Researcher: The target is a KTSC domain-containing protein from Pedobacter agri: MKNYQLTITVGTDNRKFDLAEYMFHDGERCKYHVFENGILLAAFVPDHHNFLQLCKNPGHLDDDLVDLLADSLESHIPPIPKVI

The starting antibody Fv, numbered sequentially along each chain, is: VH: QVQLVQSGAEVKKPGSSVKVSCKASGGASDSYNFGWVRQAPGQGLEWVGSVFITDFETNYARKFQGRVTITADKSSNIAYMELTSLRFEDTAVYYCARQDGDDGGYDDAFDLTAFDVWGQGTTVTVSS VL: QSALTQPPSASGSPGQSVTISCTGTYNNTKRGVYISWYQQHAGKVPKLMIFEVSKRASGVPDRFSGSKSGNTASLTVSGLQAEDEADYYCSSRKKHTSRVVFGGGTKLTVL

In silico complex, binder last:
Amino acid sequence: MKNYQLTITVGTDNRKFDLAEYMFHDGERCKYHVFENGILLAAFVPDHHNFLQLCKNPGHLDDDLVDLLADSLESHIPPIPKVI
Amino acid sequence: QVQLVQSGAEVKKPGSSVKVSCKASGGASDSYNFGWVRQAPGQGLEWVGSVFITDFETNYARKFQGRVTITADKSSNIAYMELTSLRFEDTAVYYCARQDGDDGGYDDAFDLTAFDVWGQGTTVTVSS
Amino acid sequence: QSALTQPPSASGSPGQSVTISCTGTYNNTKRGVYISWYQQHAGKVPKLMIFEVSKRASGVPDRFSGSKSGNTASLTVSGLQAEDEADYYCSSRKKHTSRVVFGGGTKLTVL
Repeated sequence: MKNYQLTITVGTDNRKFDLAEYMFHDGERCKYHVFENGILLAAFVPDHHNFLQLCKNPGHLDDDLVDLLADSLESHIPPIPKVI
Repeated sequence: QVQLVQSGAEVKKPGSSVKVSCKASGGASDSYNFGWVRQAPGQGLEWVGSVFITDFETNYARKFQGRVTITADKSSNIAYMELTSLRFEDTAVYYCARQDGDDGGYDDAFDLTAFDVWGQGTTVTVSS
Repeated sequence: QSALTQPPSASGSPGQSVTISCTGTYNNTKRGVYISWYQQHAGKVPKLMIFEVSKRASGVPDRFSGSKSGNTASLTVSGLQAEDEADYYCSSRKKHTSRVVFGGGTKLTVL
């Protein structure tokens, strides 16, 4: 599991999010978990277009914030490799 | 050759609840989403919600949030949709449908594309 | 309320081409990769025809084609046949939230 911090401008605020990236966990479908102040807000899984899909939303985030987080994450993480 | 077989028709009174089942058979994949789509008489298709069978995560249309519960039993490949506080406008055919999560061989790829397999539909009639 | 707008009806004669439109903000740019089309004959269950804008589902004849330009997705049925008479629904999903939306449907009549 890899962790790093991301600062995203939401409206006029710079908010800090902590990301946990899950690797090779059996049964964990949600590859990226997003925390704010230790609270799990949302989790994402990449699709075959390398777009992150909302997987869990315990923070009850609205669609605009989900889109902003996912777009920001996509700009900071490498694309999912296509292997065959 | 995946097939989805749904439970039989229901007649319900306003204020009651209905639970519809959908059994998947004939396929080996267990990495997919069960979606529920309804169609009121003479009306179009309306997505109700979905559940991913491997971890039971759900996603509901905002219109149904608070009245719908979608569950799945991975060992039997059965998904369920329960709709509570029924109203006359809930009269519809309720379809289950598979939304494929496997794109044909890419590791770590997850794909919720389109509903490729549909159940036969379950007619729910709400009348007094 | 539907975020995808379709004409309520369309018609054509056998052998002609008919195009059904599907307009909505979900169809724009990156979000538009999830556009799909379903056919539903009267009294029957829906059938997936097109997914990911332009990919034909298994067993769908090549006279069915899909495309997108800006906010508008299109289903084109060429070489129109009597059995093409049905209701057609577009669908999309939000890029990141996975919520599904359907258009209101288009009744295609073969004259």

Modeller: Every structure and effect on binding here is computed rather than measured.

Researcher: Heavy-chain A109 in CDR-H3 grazes target P46 and H48. Light-chain V33 in CDR-L1 rests on target H49, and light-chain K95 in CDR-L3 makes a salt bridge to target D71 and a backbone hydrogen bond to Q53. What do A109->Q, V33->L and K95->F do together?

Modeller: Predicted binding is about the same, so the starting design remains the incumbent. The glutamine meets target D47 and H48, while the leucine and phenylalanine both reach target F51. The backbone bond survives, and light-chain K30 pairs with target D71 and E74, perhaps compensating for the lost lysine.

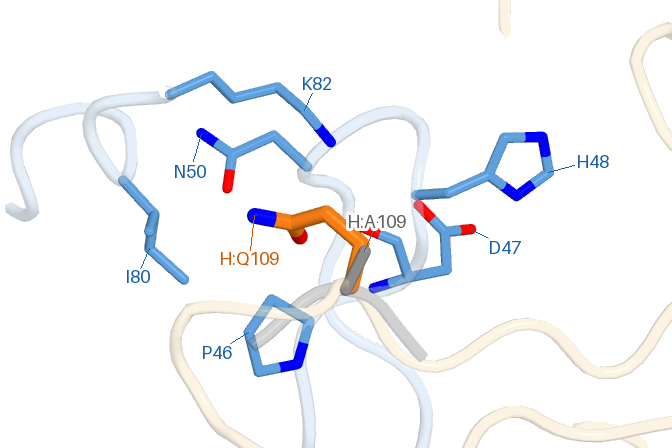
Heavy-chain A109->Q near target P46, D47 and H48, with the old side chain gray, the new one orange and target residues blue. The close-ups each come from a single predicted structure, whose polar contacts are dashed; the text follows the consensus of the predictions, so the two can differ.

Researcher: What about light-chain H96->N? This CDR-L3 histidine lies against target D67 and A70 and hydrogen-bonds to D71 and the backbones of L52 and L54.

Modeller: The calculation disfavors it. No reliable bound arrangement emerges, so the new contacts are unknown. Asparagine may be too small to span the target's strand and helix as the ring does.

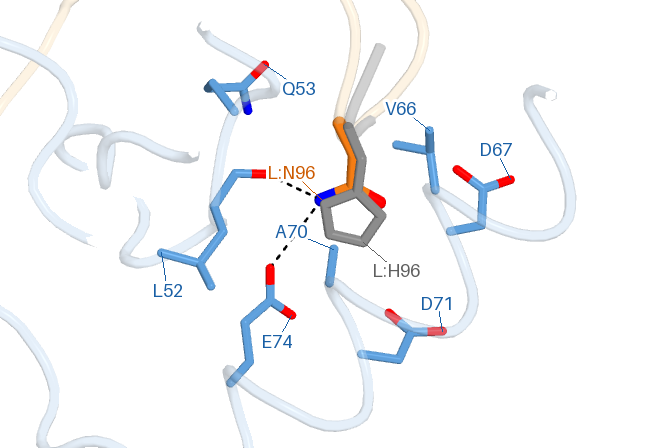
Light-chain H96->N with target L52, D67, A70 and D71.

Researcher: Suppose heavy-chain A109->I accompanies F110->Y. The alanine only brushes the target, but the phenylalanine contacts target R29 and V45 and shares a backbone hydrogen bond with P46.

Modeller: The predicted effect is neutral, and the incumbent stays. Isoleucine settles against target D47 and H48, while tyrosine keeps only glancing contacts. Gain and loss may cancel.

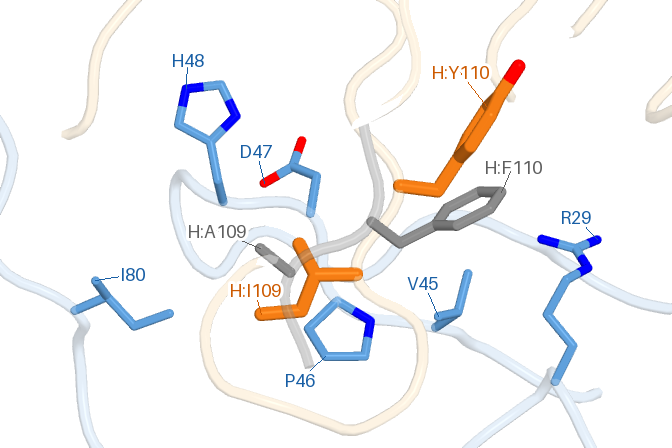
Heavy-chain A109->I and F110->Y with target R29, V45, D47 and H48.

Researcher: Light-chain Y34 in CDR-L1 hydrogen-bonds to target D47 and Q53 and leans on F51. Light-chain R99 in CDR-L3 pairs with target D63. How do Y34->W and R99->L fare?

Modeller: That mutant is predicted to bind more weakly. Tryptophan keeps target F51 but loses the hydrogen bonds, and leucine scarcely reaches target D63. Removing a positive charge beside an acidic helix is a plausible cost, though neither change is isolated.

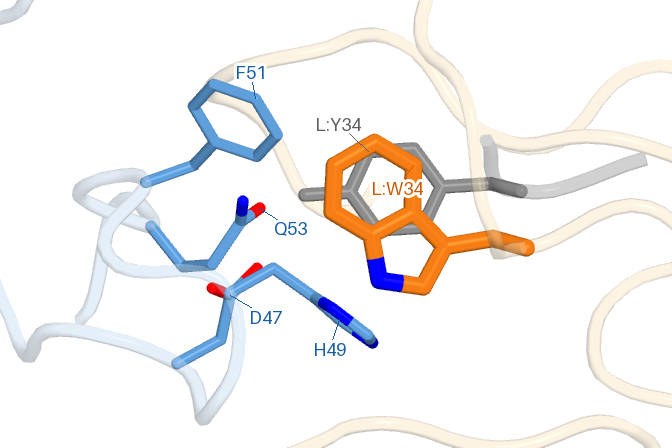
Light-chain Y34->W with target D47, F51 and Q53.

Researcher: Take heavy-chain F52->W and T113->R with light-chain T97->R. The CDR-H2 phenylalanine touches target R29, the CDR-H3 threonine has no stable partner, and the CDR-L3 threonine sits against target D63 and V66.

Modeller: The predicted effect is negative. Tryptophan still touches target R29, and heavy-chain R113 finds no partner. Light-chain R97 gains salt bridges to target D63 and D67 but leaves V66, and light-chain S98 loses its bond to target Q53. Charge may be a poor substitute for nonpolar contact here, but the other changes could contribute.

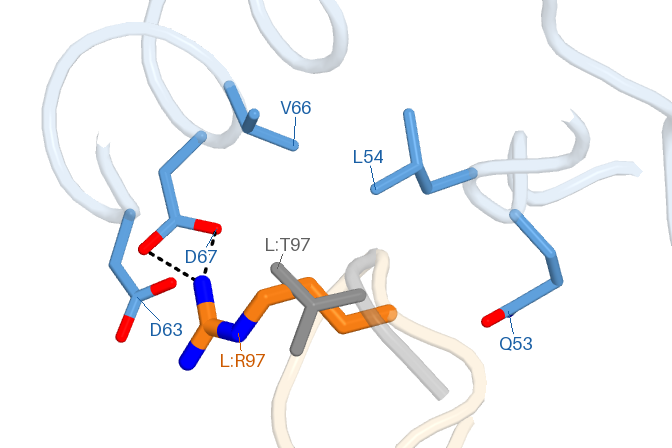
Light-chain T97->R with target D63, V66 and D67.

Researcher: And heavy-chain F110->W alone, enlarging the ring beside target R29 and V45?

Modeller: The calculation has no real preference, so phenylalanine stays. Tryptophan keeps target V45 and the backbone bond to P46 but gives up R29, suggesting that this contact is dispensable.

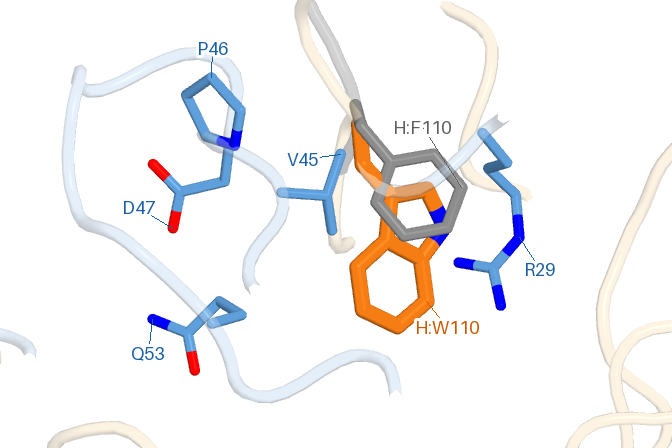
Heavy-chain F110->W with target R29, V45 and P46.

Researcher: What if light-chain Y34->S removes the ring that reaches target D47, F51 and Q53?

Modeller: Predicted binding hardly moves, and the incumbent stands. Serine makes no lasting contact, while heavy-chain Y106 now meets target H48. Either that compensates, or the original tyrosine matters less than its contacts suggest.

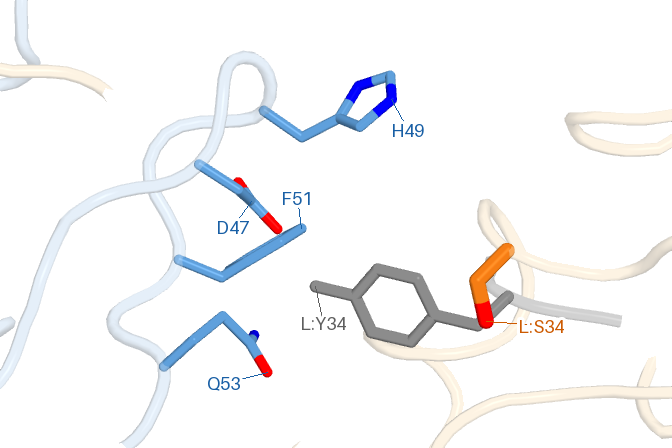
Light-chain Y34->S with target D47, F51 and Q53.

Researcher: Heavy-chain G105 in CDR-H3 has no regular contact with the target. What does G105->N do?

Modeller: It is predicted to bind about equally well and is not kept. Asparagine also finds no partner, which probably explains the indifference.

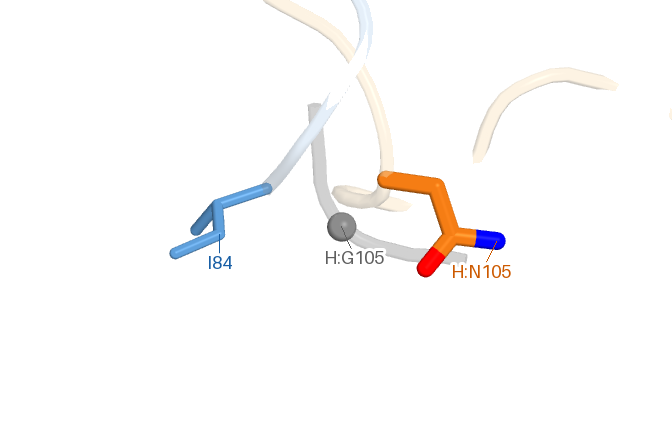
Heavy-chain G105->N with target I84.

Researcher: How about light-chain T97->I, where threonine rests against target D63 and V66?

Modeller: This mutant is predicted to bind more tightly and becomes the incumbent. Isoleucine touches the same residues. It keeps threonine's branching but is larger and nonpolar, which likely suits target V66. Nearby, light-chain R93 replaces S98 in bonding to target Q53, and light-chain K30 leaves target F51.

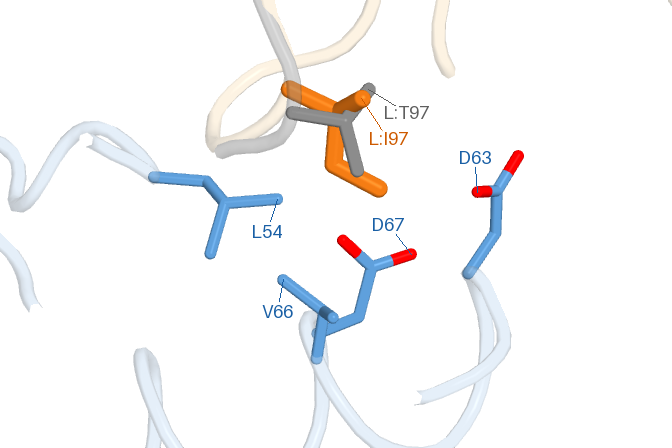
Light-chain T97->I with target L54, D63 and V66.

Researcher: On that background, consider heavy-chain E57->D, D102->Y and G105->S. The CDR-H2 glutamate lies along target K56. In CDR-H3, the aspartate has no settled contact and the glycine now skims target F24.

Modeller: The calculation favors the combination, and all three changes carry forward. Heavy-chain D57 keeps target K56 and adds a hydrogen bond to the backbone of N57, while neither new CDR-H3 residue engages the target. The shorter acid may position its carboxylate better, though it cannot be credited alone.

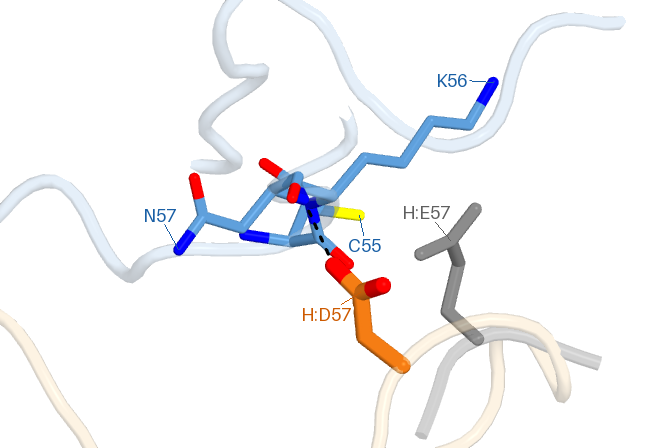
Heavy-chain E57->D with target C55, K56 and N57.

Researcher: What of heavy-chain D103->A with light-chain Y34->G and R99->H? The CDR-H3 aspartate has no target partner, the tyrosine contacts target D47, F51 and Q53, and the arginine pairs with target D63.

Modeller: It is predicted to bind far worse. None of the replacements holds a target contact. Since serine is tolerated at light-chain 34, suspicion falls on the lost salt bridge, although glycine could also loosen CDR-L1 and the alanine's effect is unknown.

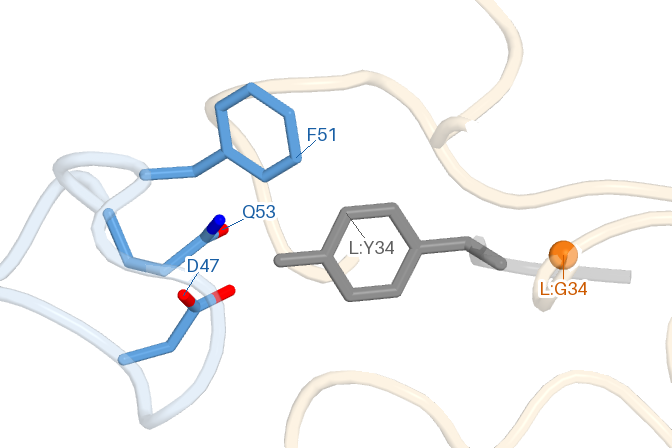
Light-chain Y34->G with target D47, F51 and Q53.

Researcher: Heavy-chain T54 in CDR-H2 makes no consistent contact, and light-chain R93 in CDR-L3 hydrogen-bonds to target Q53. What follows from T54->L with R93->K?

Modeller: The predicted effect is positive, making this the incumbent. Leucine reaches target R29, lysine preserves the bond to target Q53, and light-chain H96 gains one to target E74. Leucine against the arginine's hydrocarbon stem may help, but so may the adjustment in CDR-L3.

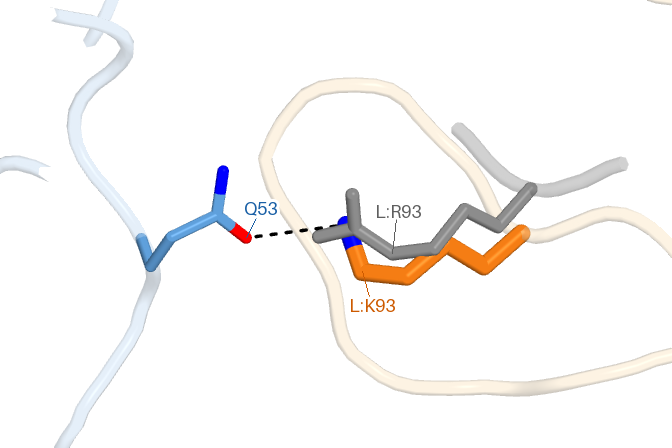
Light-chain R93->K with target Q53.

Researcher: Now take heavy-chain L54->D, replacing that leucine on target R29, with light-chain K94->R, replacing a CDR-L3 lysine paired with target D63.

Modeller: The pair is disfavored by the calculation. The antibody shifts, aspartate hardly meets target R29, and arginine forms its salt bridges with target D64 and D67 instead. Light-chain V33 also loses target H49 and F51. The new charge pairs apparently fail to repay the lost packing.

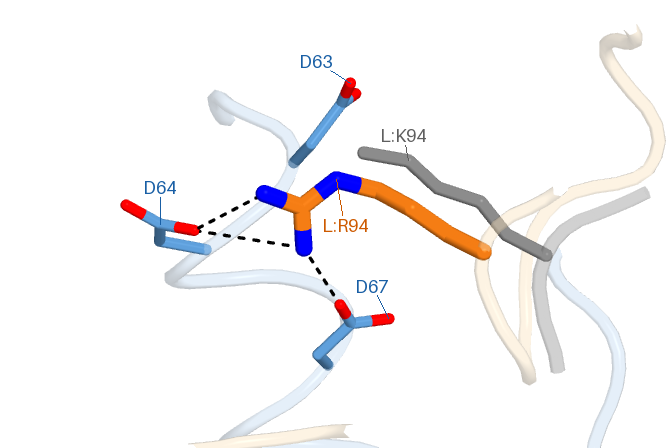
Light-chain K94->R with target D63, D64 and D67.

Researcher: And heavy-chain L54->Q, D55->Y and Y106->L? In CDR-H2, the leucine contacts target R29, and the aspartate touches target K56 near the similarly charged E28. The CDR-H3 tyrosine just brushes target R29.

Modeller: This mutant is predicted to bind much more weakly. In a shifted arrangement, glutamine grazes target H48, tyrosine meets target V45 and D47, and leucine reaches target I84. Heavy-chain F56 leaves target C55, and heavy-chain D57 loses its bond to target N57. Unseating CDR-H2 may outweigh any relief of repulsion.

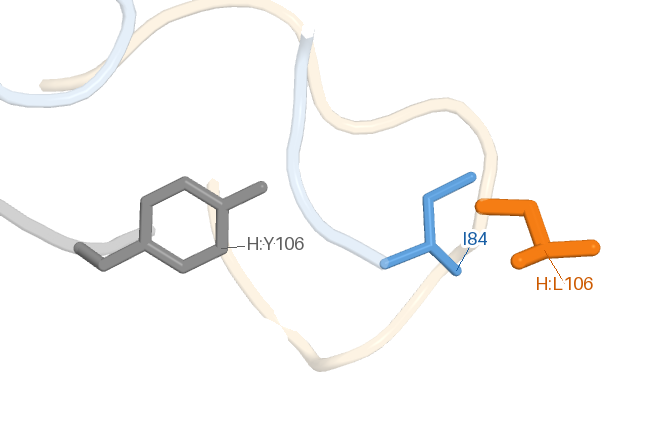
Heavy-chain Y106->L with target I84, the old binder laid onto the new pose.

Researcher: Heavy-chain D108 in CDR-H3 lacks a stable target contact. What about D108->Y?

Modeller: Predicted binding is essentially unchanged, so the incumbent stays. Tyrosine reaches target V83, but this contact near the chain's end seems to add little.

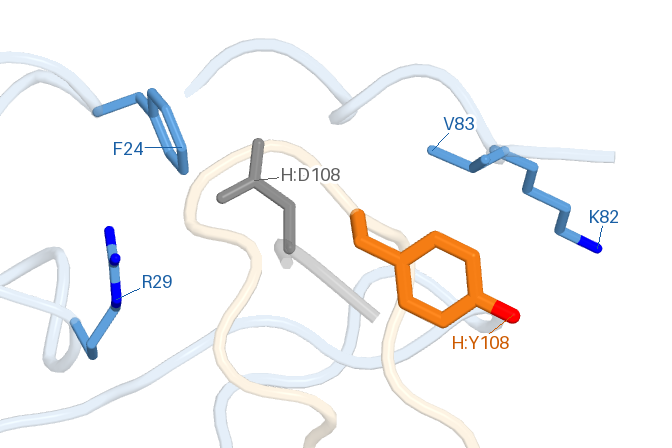
Heavy-chain D108->Y with target F24, R29, K82 and V83.

Researcher: Which design is best overall?

Modeller: It carries heavy-chain T54->L, E57->D, D102->Y and G105->S with light-chain R93->K and T97->I. It is predicted to bind far better than the start, with a confidently modelled interface: VH: QVQLVQSGAEVKKPGSSVKVSCKASGGASDSYNFGWVRQAPGQGLEWVGSVFILDFDTNYARKFQGRVTITADKSSNIAYMELTSLRFEDTAVYYCARQDGYDGSYDDAFDLTAFDVWGQGTTVTVSS VL: QSALTQPPSASGSPGQSVTISCTGTYNNTKRGVYISWYQQHAGKVPKLMIFEVSKRASGVPDRFSGSKSGNTASLTVSGLQAEDEADYYCSSKKKHISRVVFGGGTKLTVL

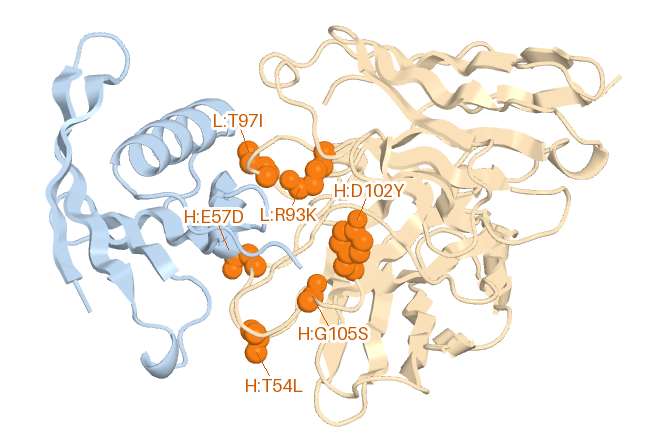
The final complex, with the target pale blue, the binder pale orange and side chains that differ from the start as orange spheres.

Researcher: What does this target want from a binder?

Modeller: The predictions favor a CDR-L3 that fits the target's acidic helix and neighboring strand. That means histidine at light-chain 96 bridging the two, a branched nonpolar residue at light-chain 97 against target V66, and positive charge around target D63 from light-chain K94 and R99 and heavy-chain R62. Light-chain K93 supplies a hydrogen bond to target Q53.

In CDR-H2, they favor leucine at heavy-chain 54 against target R29 and a short acid at heavy-chain 57 beside target K56 and N57, although both come with other changes. Heavy-chain 109 and 110 are more forgiving, and light-chain 34 accepts serine.

The calculation disfavors asparagine at light-chain 96, along with combinations that remove light-chain R99, put arginine at light-chain 97 or swap heavy-chain L54 for a polar residue. Extra salt bridges or peripheral contacts do not by themselves ensure tighter predicted binding.